# Fitting a minibinder to an arginine-rich surface

How does a small protein hold on to a surface crowded with arginines? Acidic side chains can pair with them, but water competes for every charge, and the aromatic and aliphatic groups in between call for different partners. This site belongs to a DUF1905 domain-containing protein from Cytophagales.

Target sequence: MESDQTDAVCFESVIGRYEGFRGHYIDVPEEAARHFSTPRHLRLLCSIEGGEEFHCALRPKGNGAFEISVGTPVRKAGKLRLGQKVAVSLRPDHSAYGRPMPEELAELLAIDEEGDRLFHAARPGTQRGILYYINNGRTVQTRIDRAILMIDRLKNKGFS

Starting binder, 84 residues: ESKLDRLLFELRDRLKDDPDFLAYASTGEPESLDEFMDEIEEIVDDTRDDDGKLDEDEFEYRFRMLMSRVGGGYAEEFLRRLRQ

A model of the two together, with the target as the first chain:
Amino acid sequence: MESDQTDAVCFESVIGRYEGFRGHYIDVPEEAARHFSTPRHLRLLCSIEGGEEFHCALRPKGNGAFEISVGTPVRKAGKLRLGQKVAVSLRPDHSAYGRPMPEELAELLAIDEEGDRLFHAARPGTQRGILYYINNGRTVQTRIDRAILMIDRLKNKGFS
Amino acid sequence: ESKLDRLLFELRDRLKDDPDFLAYASTGEPESLDEFMDEIEEIVDDTRDDDGKLDEDEFEYRFRMLMSRVGGGYAEEFLRRLRQ
Repeated sequence: MESDQTDAVCFESVIGRYEGFRGHYIDVPEEAARHFSTPRHLRLLCSIEGGEEFHCALRPKGNGAFEISVGTPVRKAGKLRLGQKVAVSLRPDHSAYGRPMPEELAELLAIDEEGDRLFHAARPGTQRGILYYINNGRTVQTRIDRAILMIDRLKNKGFS
Repeated sequence: ESKLDRLLFELRDRLKDDPDFLAYASTGEPESLDEFMDEIEEIVDDTRDDDGKLDEDEFEYRFRMLMSRVGGGYAEEFLRRLRQ
């Protein structure tokens, strides 16, 4: 439960949006970004205006600066508006998978040894994608169906 | 900037006036092109490794799932161009 304040970086930013394809973002000041440049800490936990932490990636902008995407669920939950000045807190994401493990998947893996091995052998991005998809199911039955589908996907992905 | 960014820009531009996308968006999920593109950005962020390299198999899988909501062959054309 206790957070290590030496592990977190706090700064002020503004909710922005690029013209074109990119969604909403916050800029990460160069000083704050340097905190994470060594070792590589591309996966972070972010809190905006004291809100619930969300998993995110530190994205380079190509000019030495960095940004973090602030997607629709986060903006709706925090009632964040374009142009709003916000207090931001970033810390390293030390979680096992970079997204929460849904109970339904955990239960499936506890009884499916092959599924468990395949999930844990999968690359981190595959793990995050599976967790994201399952967690977005709104009902227990949907999350169960999705967990089964994703593990079947791993078993059938030519792991021969 | 990157090939992925350029392709996503082109995709957005094609979808904004596409009758199939507009019909899909009228169902309220997503409520807008911007919200749809937010989902794609989430997929991109999730599928990058620590070095920023895209996990192509995972990206393709998730991208195909998302784009199947719209139809129109967008996913396969996009992915073909991405791999070139």

The structures and binding effects described here come from a prediction model, so they are plausible estimates rather than measurements. Each candidate carries one mutation and is compared with the template, the best design so far.

## Helix 3 and the loop before it

What follows from E to A at position 29, where the binder's loop glutamate only grazes the target's R138? The mutation is expected to reduce affinity. The model cannot place this candidate confidently. So light a contact hardly explains that, though attraction between opposite charges can act at a distance.

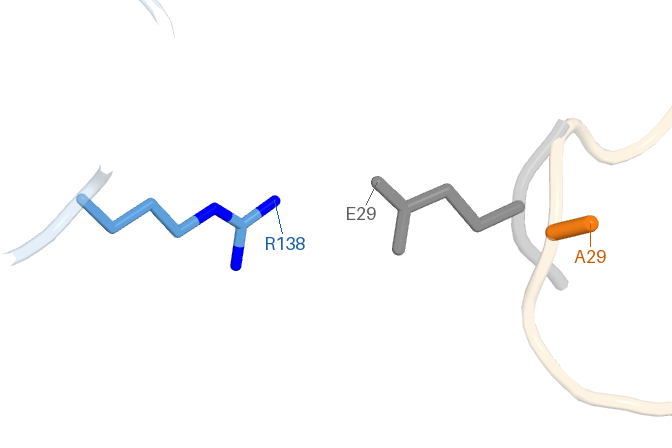
E to A at position 29, overlaid on the earlier pose near R138, with the old side chain gray, the new orange and target residues blue. These views use one predicted model apiece and draw its polar contacts as dashes; the text follows the consensus of the predictions, so the two can differ.

In helix 3, the binder's E35 rests against the target's T72 and forms a salt bridge with K76. How does E to A at position 35 fare? It comes out behind in the prediction, with no reliable pose. Alanine has neither the reach nor the charge to pair with lysine, which probably accounts for the loss.

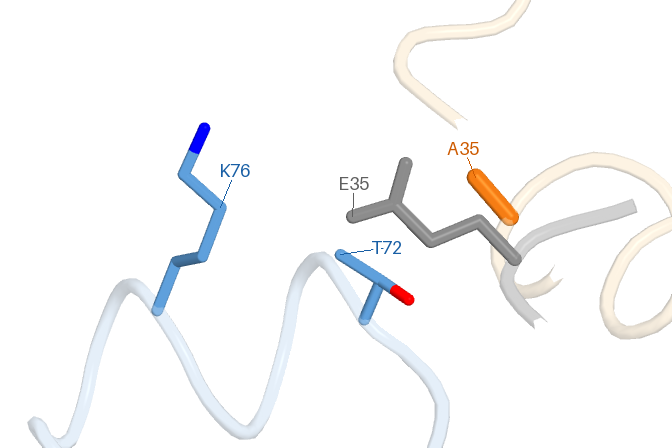
E to A at position 35, beside the target's T72 and K76.

## Helix 4 and the loop leading into it

The binder's Y61, in helix 4, lies against the target's M150 and R153. What does Y to E at position 61 do? It is predicted to be deleterious, and the binding geometry becomes uncertain. Glutamate could pair with arginine, but that apparently cannot replace an aromatic ring beside methionine.

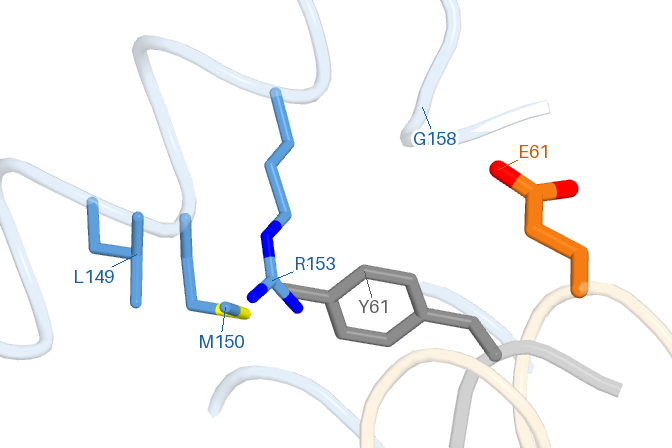
Y to E at position 61, near the target's L149, M150 and R153.

And Y to W at position 61, replacing the same ring beside M150 and R153? This is expected to enhance affinity, and the candidate becomes the template. Tryptophan keeps the target's M150 as a neighbor and reaches G129, I130 and F159, suggesting that the larger ring buries more nonpolar surface. The binder's E58 also gains a salt bridge to the target's R123.

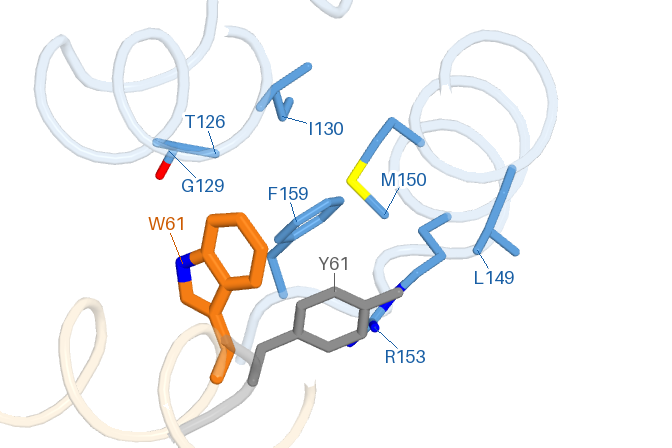
Y to W at position 61, among target residues including G129, I130, M150 and F159.

The binder's loop residue D50 makes a backbone hydrogen bond with the target's R40. What is the effect of D to P at position 50? The candidate comes out behind in the prediction. Proline only brushes the target's R40, H41 and L42, and the hydrogen bond disappears. Its ring restricts the backbone and may force the loop into a less suitable shape.

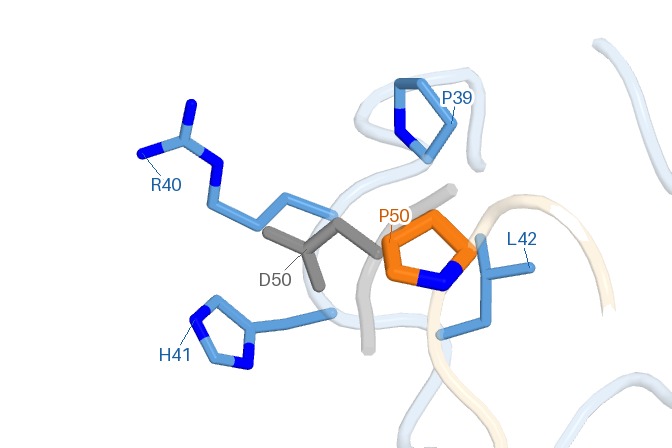
D to P at position 50, beside the target's P39, R40, H41 and L42.

Besides pairing with the target's R123, the binder's E58 nestles against G125 and T126 and hydrogen-bonds to the backbone and side chain of T126. What about E to A at position 58? Reduced affinity is expected. Alanine scarcely reaches G125 and T126. These residues lie at the start of a target helix, where exposed backbone NH groups welcome a carboxylate, an interaction probably worth keeping.

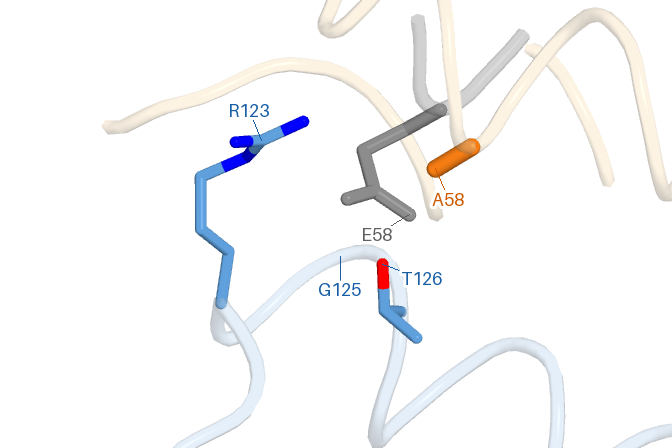
E to A at position 58, with the target's R123, G125 and T126.

## Facing the target's Y132 to R146 stretch

The binder's E39, in helix 3, makes only glancing contact with the target's Y132 and N136. How does E to I at position 39 compare? It is predicted to be strongly deleterious, and no dependable pose emerges. The faint original contacts do not explain so large an effect.

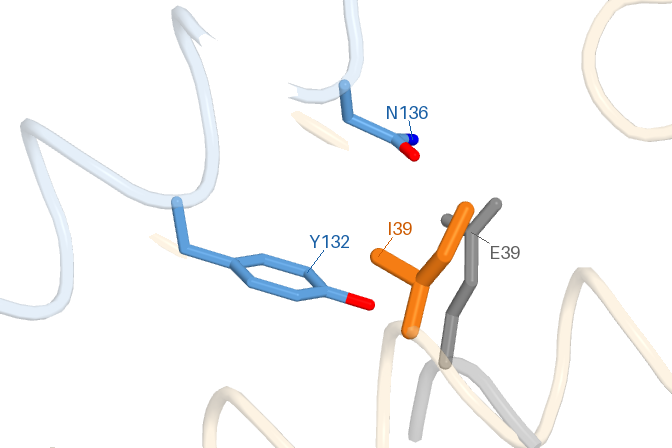
E to I at position 39, near the target's Y132 and N136.

In helix 4, the binder's R69 sits close to another positive charge, the target's R146. What comes of R to Q at position 69? The mutation is predicted to be neutral, so the template keeps arginine. Glutamine removes the like-charge pairing but has little contact with R146. Perhaps water already screens the repulsion.

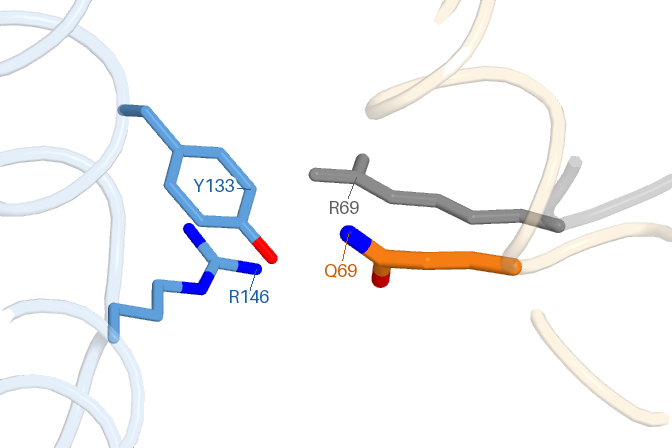
R to Q at position 69, with the target's Y133 and R146.

In the current template, the binder's E29 lies against the target's R138 and forms a salt bridge with it. Where does E to I at position 29 land? Far behind in the prediction, without a trustworthy pose. Isoleucine cannot pair with arginine, and its branching may also suit this loop poorly.

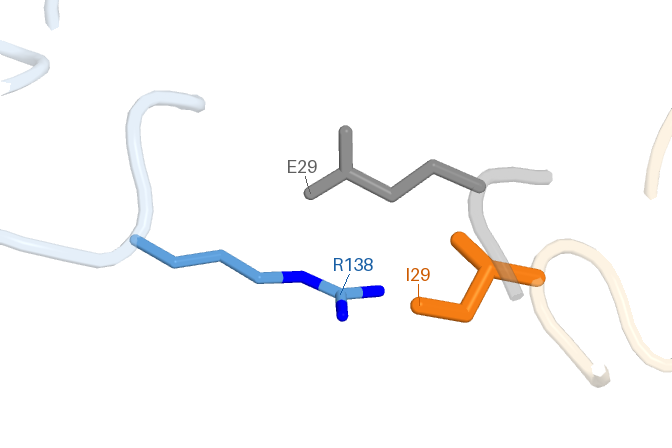
E to I at position 29, beside the target's R138.

What, then, of E to D at position 29, which shortens the side chain paired with R138 while keeping its charge? It is expected to reduce affinity sharply, and again the model cannot settle on a placement. With alanine, isoleucine and aspartate all trailing, this position seems to need glutamate's length as well as its charge.

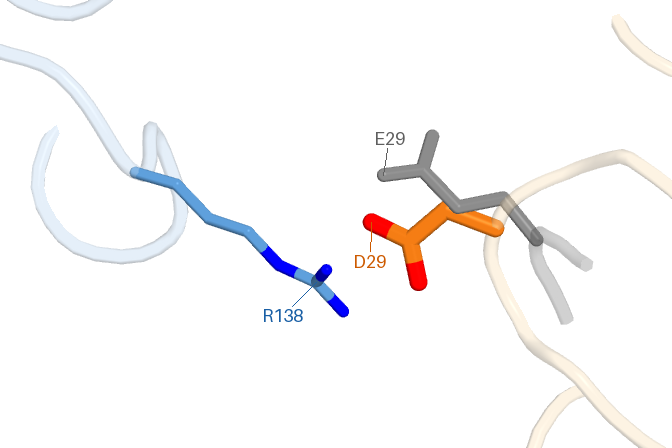
E to D at position 29, beside the target's R138.

## Helix 1, helix 3 and the following loop

In helix 1, the binder's D5 touches the target's F21 and forms a salt bridge with R22. What happens with D to N at position 5? The candidate comes out behind in the prediction. Asparagine still leans on R22, but the salt bridge and F21 contact vanish, as does a bridge from the binder's E41 to R22. Since the two side chains are similar in shape, charge is the likely difference.

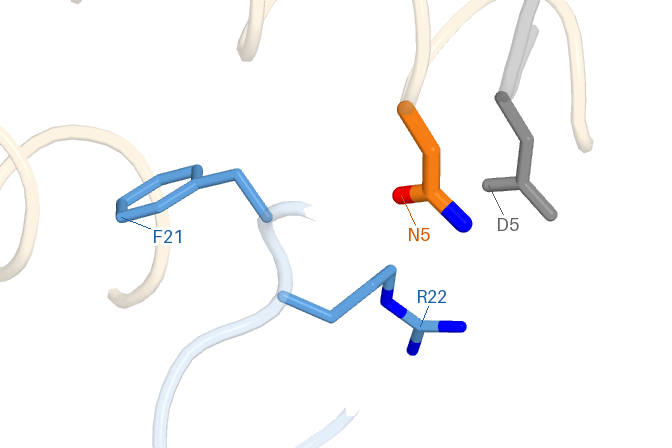
D to N at position 5, with the target's F21 and R22.

Returning to the binder's E39, just within reach of the target's Y132 and N136, what does E to A at position 39 bring? A large reduction in affinity is expected. Alanine retains only a faint touch on Y132. Both small and bulky nonpolar replacements fare badly, so glutamate's polarity may matter more than its contacts suggest.

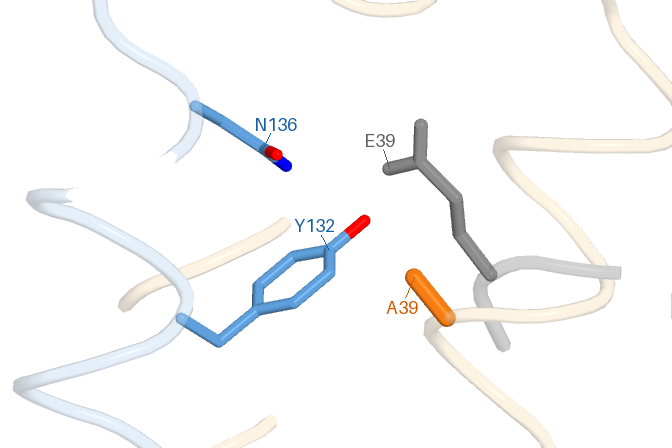
E to A at position 39, near the target's Y132 and N136.

The binder's loop residue D49 has no consistent contact with the target. How does D to F at position 49 turn out? It is predicted to be highly deleterious, leaving the pose uncertain. Contacts offer no explanation, although aspartate may help shape the loop or add to the attraction toward this basic surface.

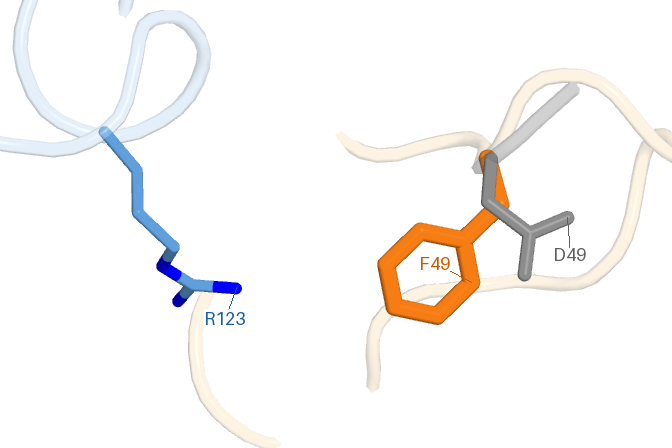
D to F at position 49, with the target's R123.

## Helix 4 and the loop at position 31

The binder's R62, in helix 4, rests on the target's G129 and Y132. What results from R to M at position 62? The candidate comes out far ahead in the prediction and becomes the template, carrying W61 with it. Methionine contacts the target's G129 and M150. A flexible, uncharged chain plausibly fits here without the cost of burying a positive charge on a basic target. Helix 3 also gains contacts, with the binder's E35, E39 and I43 meeting the target's R138, Y132 and G129, respectively. The gain comes despite lost salt bridges from the binder's D46 and E58 to the target's R128 and R123.

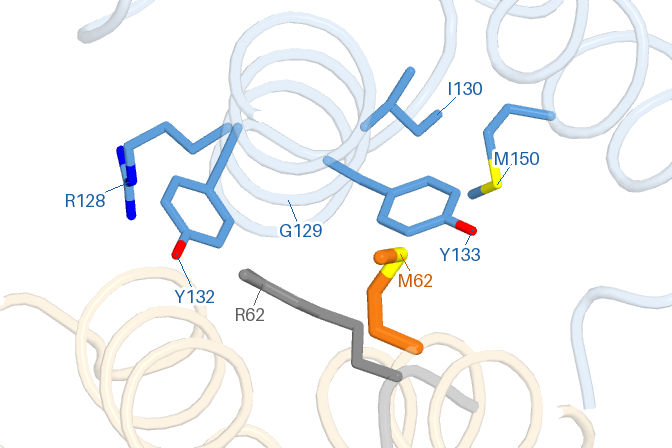
R to M at position 62, among target residues including G129, Y132 and M150.

The binder's loop residue E31 forms a salt bridge with the target's R138. What is the outcome of E to N at position 31? Affinity is expected to stay about the same, and the template is retained. Asparagine only skims R138. The bridge may be dispensable because the binder's E29 and E35 also lie beside that arginine.

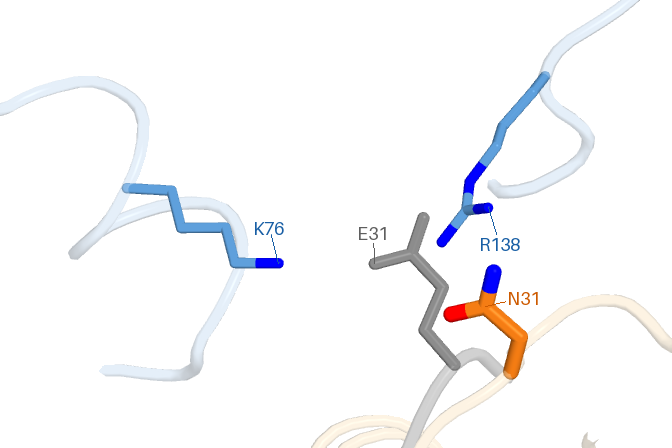
E to N at position 31, with the target's K76 and R138.

The binder's E58 now lies against the target's R123 and G125, hydrogen-bonding to the backbone of G125 and T126 and the side chain of T126. How does E to I at position 58 fare? It falls far behind in the prediction. Isoleucine touches the target's T126 and F159 but cannot make those hydrogen bonds. As with alanine, losing the carboxylate is the likely cause, and new nonpolar contact does not compensate.

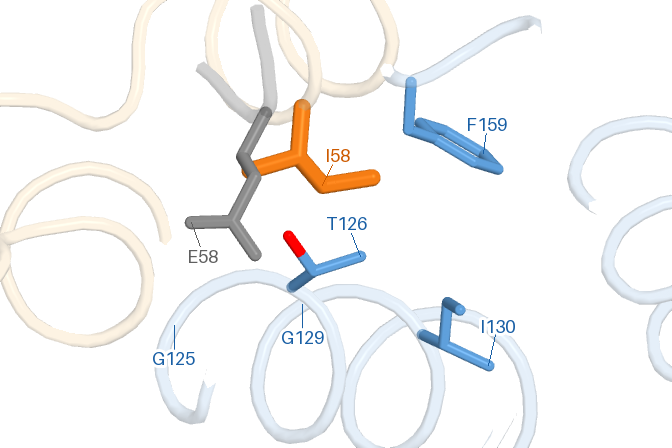
E to I at position 58, with the old binder overlaid on the new pose near the target's G125, T126 and F159.

## The whole interface

The best design combines Y to W at position 61 with R to M at position 62. It comes out far ahead of the start in the prediction, with a confidently modelled interface.

Final sequence: ESKLDRLLFELRDRLKDDPDFLAYASTGEPESLDEFMDEIEEIVDDTRDDDGKLDEDEFEWMFRMLMSRVGGGYAEEFLRRLRQ

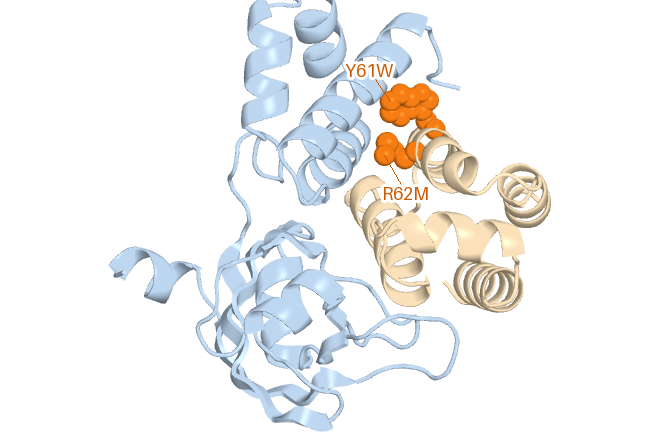
The final complex, with the target pale blue, the binder pale orange and the mutated side chains as orange spheres.

The predictions favor a nonpolar patch on helix 4 with acidic residues around it. Binder position 61 suits a large aromatic ring against the target's I130 and M150, and position 62 a flexible, uncharged chain over G129 and M150.

Among the binder's acids, the predictions favor E58 hydrogen-bonding to the target's G125 and T126, E29 near R138 and R146, E35 at K76, E39 beside Y132 and N136, and D5 at R22. The binder's D34, E42, D45 and D46 also form modelled salt bridges, though none is tested by mutation. Positions 31 and 69 tolerate the neutral amides tried.

The predictions argue against charge at binder positions 61 and 62, nonpolar replacements for E29, E35, E39 or E58, and shortening E29. They also favor leaving the loop aspartates D49 and D50 in place, even though these make little contact with the target.